# Mutating a minibinder against a Granulicella lipoprotein

The target was a lipoprotein from Granulicella.

Target sequence: MRLTFALIPLAFLAGCTKPAPTPAPAQEATETYHYPPRPTVPAPPIKLFHQDEDTLTLTTIPNATDDQVAAILWQLHDTFRAHTFAALHLPQTFIDARHPKIWFHIYRGPKCANEKFTHGKYPCGAKYNGAGDYTLGSLNNPNYEEAALRHADGSETALWNPEAPPKP

Starting binder: MDFWEIRDEFDREDVEYMLKNYEEMLAKVKENPDHPAWKGQDLDALIAQYEEEIRDHREALEEKDR

Co-folded model of the target and the binder:
């Protein structure tokens, strides 16, 4: 599941240009995809490791399971809806200023998050891409909210439909 | 993540990587406070947070060396 389709640049045509989202981003209503249940394990701890203009890189414990990473992603969802990022020691004002275009990369431990460690060698393989992503907003939908779990084989599982995220 | 989790869930090499990261980030913030990577953020709070992380990780390394 590719979740980078957010931020499709809209045309900047002059004059009587019309918004393009209706023809380009039309989503099929598919009812066959089933999302995994919310995990029952507690979210392991996270730390802000690195930040960039629209990205927060977070680390968690090195041996976090897939269910534990999913719990973190659900915790970020709950925290966004409650407006309580400060309780996680995450910069609420930074996040607010960038929404609807900010995303969180989650890594198991610091080794694969350290760009000096992985430059040009990539000893982490699929783990170099992180353990999960949480995306808030998109160019055309400020209510877009994506949570993607990355498995050890590099495949991704969406935790919910990002166009219809769960209510608190 | 609290001090106990830093001490107990991360090996020495991981703690050293985290410490180096926070030292570098603190330095970057102080050198370029207007950089887009933290624009619009309370910089005093960010600096204080990085300083706390540095202290916690240094203390965790000291505990591992005892």
């Amino acid at each position: 599941m590719r979740l980078t389709f957010a931020l499709i640049p809209l045309a900047f045509l002059a004059g009587c240009t019309k918004p393009a989202p209706t023809p380009a981003p039309a989503q099929e209503a598919t009812e066959t995809y089933h999302y995994p249940p919310r995990p029952t394990v507690p979210a392991p701890p996270i730390k802000l490791f690195h930040q960039d203009e629209d990205t927060l890189t977070l680390t968690t414990i090195p041996n976090a399971t897939d269910d534990q990473v999913a719990a973190i992603l659900w915790q970020l969802h709950d925290t966004f809806r409650a407006h309580t990022f400060a309780a996680l020691h995450l910069p609420q004002t930074f996040i607010d200023a960038r929404h609807p275009k900010i995303w969180f990369h989650i890594y198991r431990g610091p080794k694969c998050a350290n760009e000096k460690f992985t430059h040009g060698k990539y000893p982490c393989g699929a783990k170099y891409n992180g353990a999960g992503d949480y995306t808030l907003g998109s160019l055309n939908n400020p209510n877009y909210e994506e949570a993607a779990l990355r498995h050890a084989d590099g495949s991704e599982t969406a935790l919910w439909n990002p166009e219809a995220p769960p209510k608190p | 993540m609290d001090f106990w989790e830093i001490r107990d869930e991360f090996d020495r090499e991981d703690v050293e990587y985290m410490l180096k990261n926070y030292e570098e980030m603190l330095a970057k913030v102080k050198e370029n406070p207007d950089h887009p990577a933290w624009k619009g953020q309370d910089l005093d709070a960010l600096i204080a947070q990085y300083e706390e992380e540095i202290r916690d990780h240094r203390e965790a390394l000291e505990e591992k060396d005892r």

All structures and effects described here were predicted by computer, and none was measured.

Round 1. The mutations F10E, Y17V, N21D and E24Y were predicted to be strongly deleterious. The variant could not be placed reliably on the target. In the starting design, binder F10 had rested against target I61, P62 and P110, Y17 against P110, K111 and N114, and N21 had hydrogen-bonded to the backbone of target F49. Putting charges at a nonpolar contact and a backbone bond may have been costly. The starting design remained the incumbent.

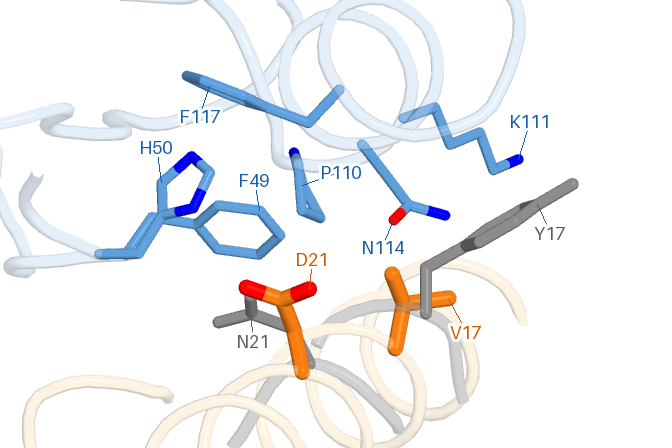
N21D and Y17V near target F49, P110, K111 and N114, with old side chains gray, new ones orange and target residues blue. Throughout, dashed lines are the polar contacts of just the one model drawn; the text counts only contacts that most of the models share.

Round 2. With Y17D, N21E, M25F and E53F, the design was expected to be a much weaker binder. No dependable pose emerged. Binder E53 had formed a salt bridge with target K47, which phenylalanine cannot do, and M25 had touched target H50. Positions 17 and 21 also became acidic, so the cause could not be isolated.

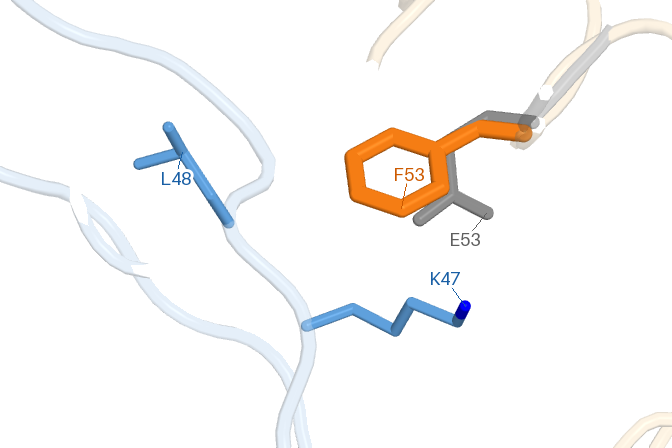
E53F near target K47 and L48, with the variant laid onto the incumbent's pose.

Round 3. E9L, V15I, Y17I and Q41E were together predicted to be beneficial, and the variant became the incumbent. In the binder's first helix, L9 added target P45 to the existing I61 contact, plausibly because leucine suits these nonpolar neighbors better than glutamate. In the second helix, I17 kept the tyrosine's partners and also reached target F49. Loop residue E41 preserved the hydrogen bond to target Q51 and the contacts with P91 and F94, while I15 had no lasting partner.

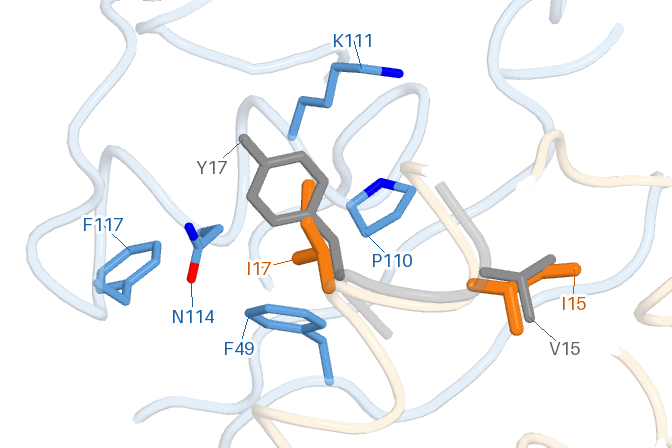
Y17I and V15I near target F49, P110, K111 and N114.

Round 4. The set N21I, E41L, Y50Q and H57Q was predicted to be very damaging, and it was discarded. Its position on the target was uncertain. Isoleucine and leucine cannot make the side-chain hydrogen bonds that binder N21 and E41 had made to the target's F49 backbone and Q51, a likely source of trouble. Binder H57 had lain against target K47, whereas Y50 had only grazed Q51.

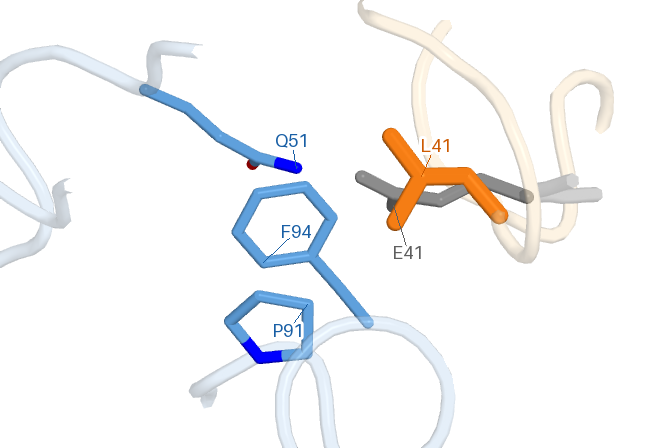
E41L near target Q51, P91 and F94.

Round 5. E13G, P36K, A37T and E41K gave what was expected to be a far weaker binder. G13 gave up the salt bridge to target K111, and glycine tends to loosen a helix. In the binder's loop, K36 gained a salt bridge to target E53 but lost the backbone bond to R98. Neither T37 nor K41 kept a hydrogen bond to target Q51, and K41 also left P91. The new charge pair apparently could not make up for these losses.

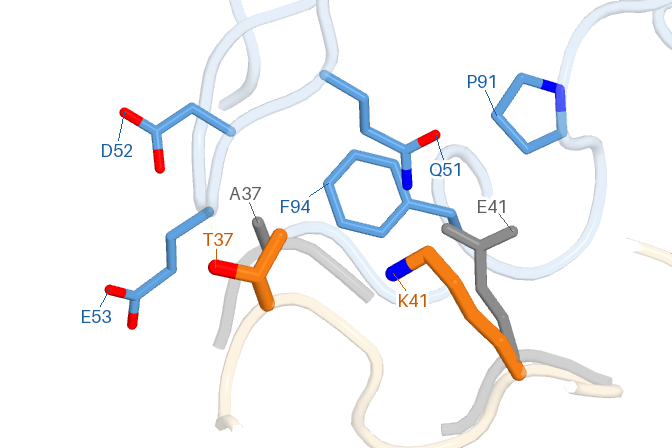
A37T and E41K near target Q51, D52, E53, P91 and F94.

Round 6. F3H and Q49F were predicted to be advantageous, and both were carried forward. In the binder's third helix, Q49 had only brushed target H89, whereas the new phenylalanine settled against target L48. That nonpolar pairing was the likelier contributor, since position 3 had no regular target contact before or after. Elsewhere, binder F10 reached target K47, I17 reached F117, and E24 formed a salt bridge with K116.

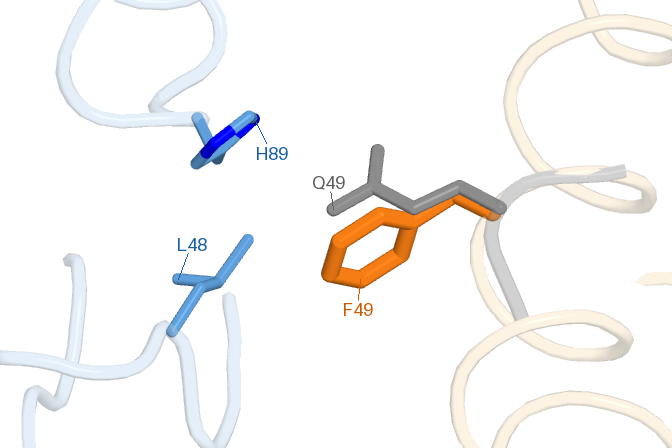
Q49F near target L48 and H89.

Round 7. M1Q, N21D, F49D and H57L were predicted to be highly deleterious. The complex had no trustworthy arrangement. Aspartate resembles N21 in shape but lacks its hydrogen-bond donor, and a second aspartate replaced the binder ring that had covered target L48. Binder M1 had also touched target P45 and K47, while H57 had only skimmed K47. The incumbent stood.

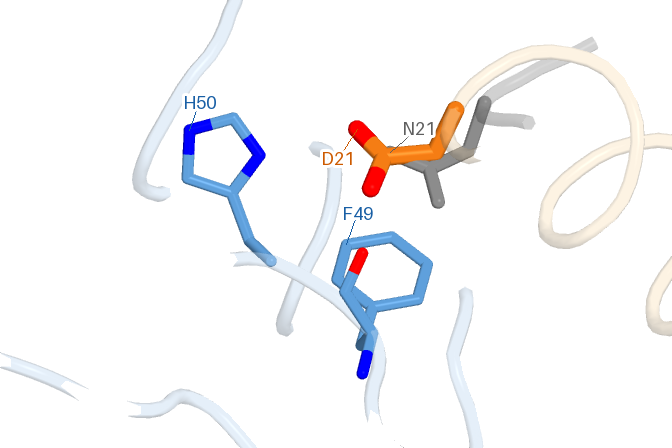
N21D near target F49 and H50.

Round 8. A stronger binder was expected from E13W, E23Q, M25Q and E52R, and this variant became the incumbent. Binder Q25 kept methionine's contact with target H50 and added a hydrogen bond to E115, with which binder K28 now formed a salt bridge. Binder Y22 also gained target F49. W13, Q23 and R52 had no persistent partners, and positions 13 and 14 lost their links to target K111. The polar contacts at E115 may have outweighed such losses, though Q25 was not tested alone.

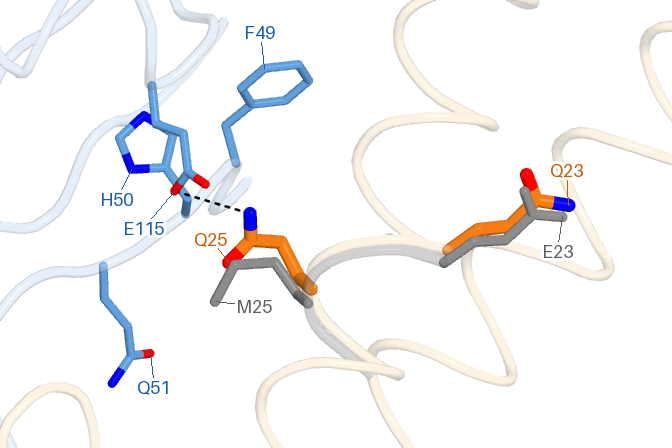
M25Q and E23Q near target F49, H50, Q51 and E115.

Round 9. L9Q, D14E, N21V and P36L were predicted to do severe damage, and none was kept. No convincing pose was found. Glutamine put a polar group where binder L9 had met target P45 and I61, and valine removed the side-chain bond to the target's F49 backbone. Replacing P36 may also have relaxed the loop that bonded to target R98. Binder D14 had touched target P110.

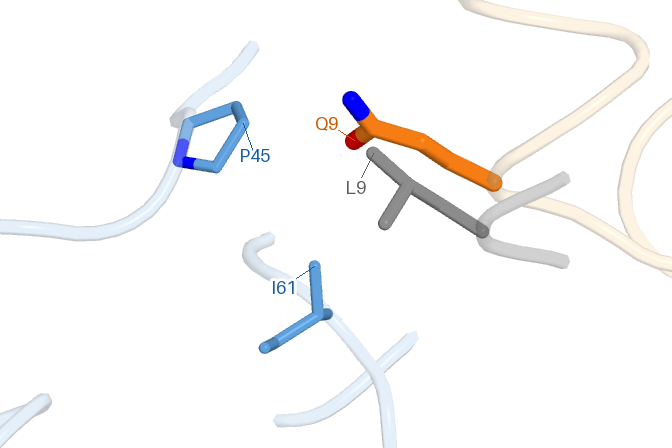
L9Q near target P45 and I61.

Round 10. The combination M18D, Q25R, D42L and H57I was expected to be a much weaker binder. It too lacked a reliable placement. Binder M18 had lain against target F49 and P110, a nonpolar setting probably ill suited to aspartate. The other mutations altered the binder's contacts with target H50 and E115 (Q25), K47 (H57) and, marginally, T93 (D42).

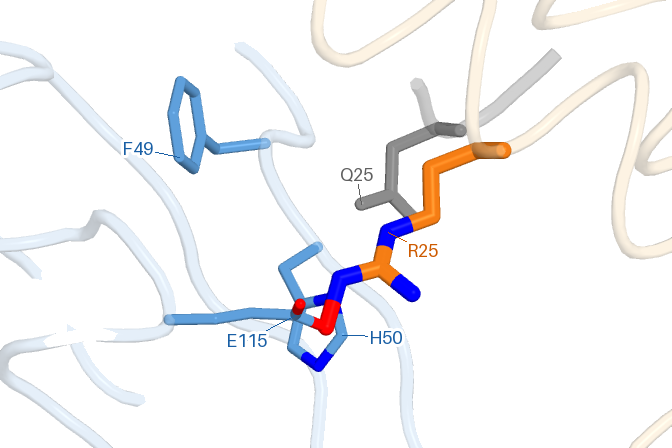
Q25R near target F49, H50 and E115.

Round 11. A37S and E53Q were predicted to be neutral, so the incumbent was retained. Binder S37 kept the backbone bond to target Q51 and the D52 contact, and added a hydrogen bond to the backbone of target E53. Binder Q53 lost the salt bridge to target K47, and Y22 also slipped off that lysine. Either the gain offset the losses or none mattered much.

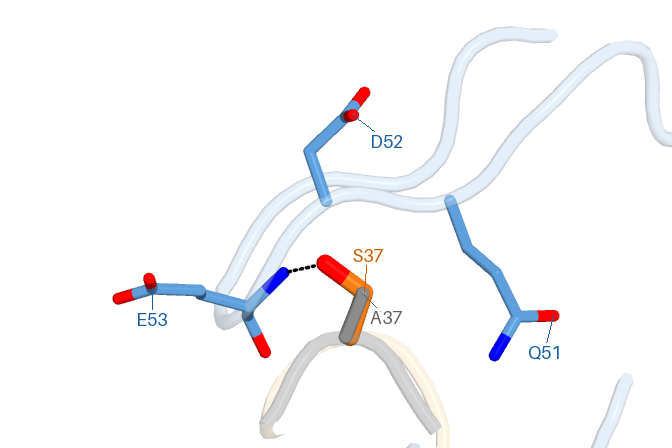
A37S near target Q51, D52 and E53.

Round 12. For F10W, Q25K, W38Q and E53Y, the predicted effect was strongly deleterious. The bulkier binder W10 left target T60 and I61, kept P62, and touched K47 and P110. Binder K25 hydrogen-bonded to target H50 instead of E115, and Y53 traded the K47 salt bridge for contact with H89. Q38 lost the tryptophan's faint contacts. With Y22's packing and K28's salt bridge also gone, new salt bridges to target K111 seemed poor compensation.

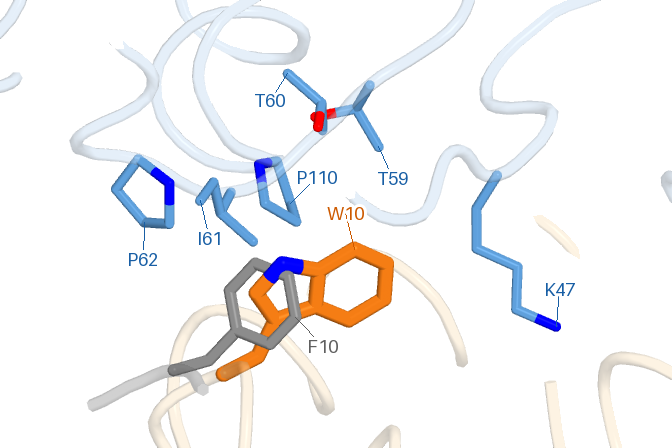
F10W near target K47, T60, I61, P62 and P110.

Round 13. N21S, Y22L, E41S and H57D were expected to make a weaker binder. Binder S21 still bonded to the backbone of target F49, and D57 gained a salt bridge with K47. However, L22 lost the tyrosine's bond to the target's L48 backbone and its packing against K47 and F49. The short S41 no longer bonded to target Q51, nor did A37, and the links to E115 disappeared. These losses probably explained the decline.

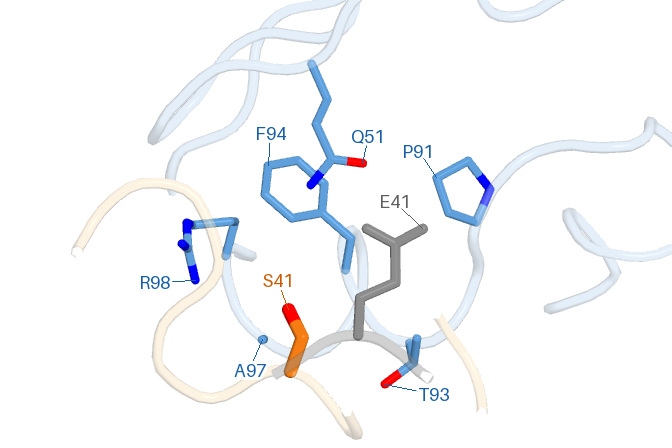
E41S near target Q51, P91, T93, F94 and A97.

Round 14. Y22A, G40Y, F49L and H57E were predicted to be very damaging. Binder A22 made no consistent target contact, so the tyrosine's packing and backbone bond were both gone, plausibly the main cost. Binder L49 still met target L48 and added L90, but Y40 found no partner and E57 hardly reached target K47. That lysine also lost its salt bridge with binder E53.

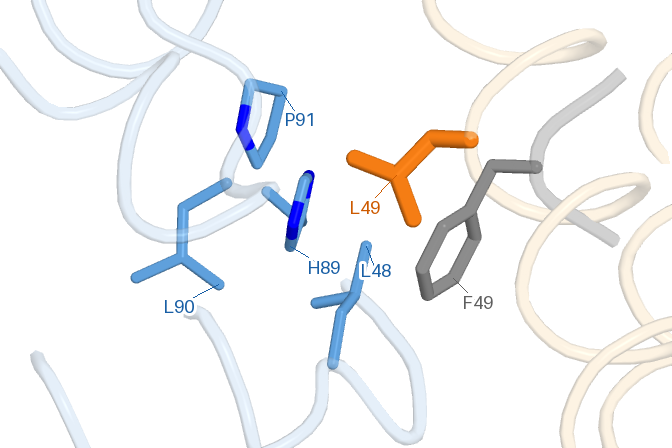
F49L near target L48, H89, L90 and P91.

Round 15. L9V, D14L, M18F and K28R yielded a design expected to be a far weaker binder. The shorter binder V9 lost target P45, but L14 added P62, F18 added K47 and T59, and R28 kept the E115 salt bridge. These contacts did not readily explain so large a drop. The new ring may have crowded its neighbors, since binder Y22 lost target F49 and I17 lost K111.

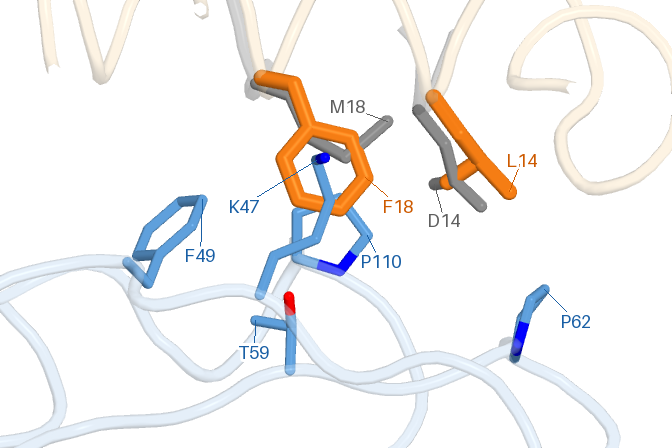
M18F and D14L near target K47, F49, T59, P62 and P110.

Round 16. W38Y and F49I were predicted to be deleterious. Binder I49 left target L48 and only grazed H89, L90 and P91, perhaps because its branched side chain lacked the ring's reach. Y38, like the tryptophan, made only faint contacts. Despite some gains elsewhere, binder I17 lost target K111 and Y22 lost K47. Neither mutation was kept.

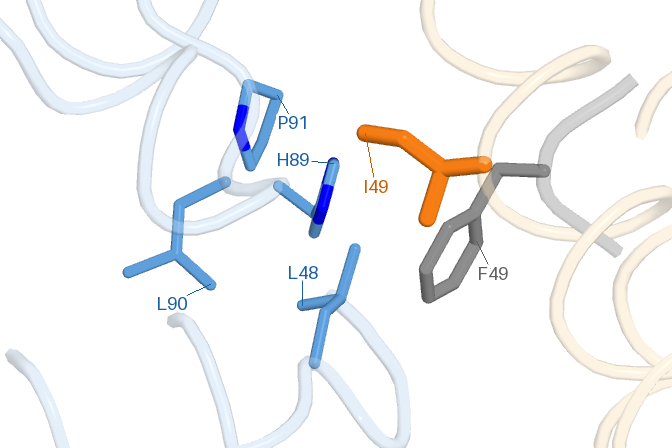
F49I near target L48, H89, L90 and P91.

The best design was the incumbent from round 8, carrying F3H, E9L, E13W, V15I, Y17I, E23Q, M25Q, Q41E, Q49F and E52R. It was expected to be a much stronger binder than the starting design, and its interface was predicted with confidence.

Final binder: MDHWEIRDLFDRWDIEIMLKNYQEQLAKVKENPDHPAWKGEDLDALIAFYEREIRDHREALEEKDR

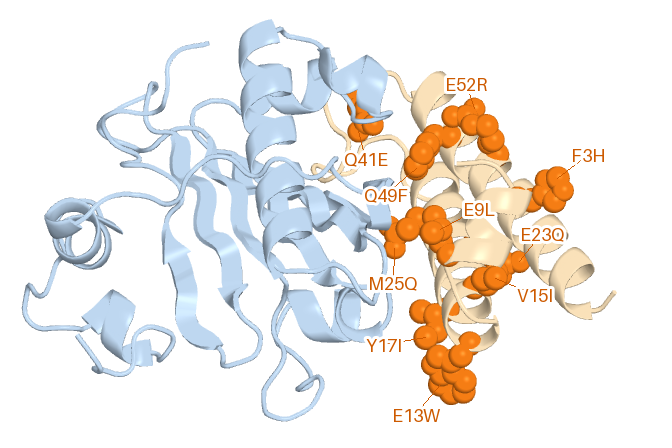
The whole final complex, with the target pale blue, the binder pale orange and side chains that differ from the start as orange spheres.

Because mutations always came in groups, the preferences at single positions are inferences. The predictions favored nonpolar binder residues over the target's nonpolar patches: L9 and F10 at P45, I61 and P62, I17 and M18 around P110, and phenylalanine at binder position 49 against target L48. They also favored hydrogen-bond donors at binder positions 21 and 22, with asparagine and tyrosine bonding to the backbone of target F49 and L48. Around this core, the preferred design had Q25 and K28 facing target E115, and a loop in which P36 and K39 bonded through their backbones to target R98, while a small residue at 37 and E41 held Q51. The salt bridge from binder E53 to target K47 appeared dispensable, at least alongside A37S.

The predictions disfavored designs with acidic residues at binder positions 10, 17, 18 or 49, acidic or nonpolar residues at 21, or larger rings at 10 or 18. They also disfavored those that replaced Y22 or lost the hydrogen bond from position 41 to target Q51. Added salt bridges or packing repeatedly failed to rescue designs that had given up these hydrogen bonds.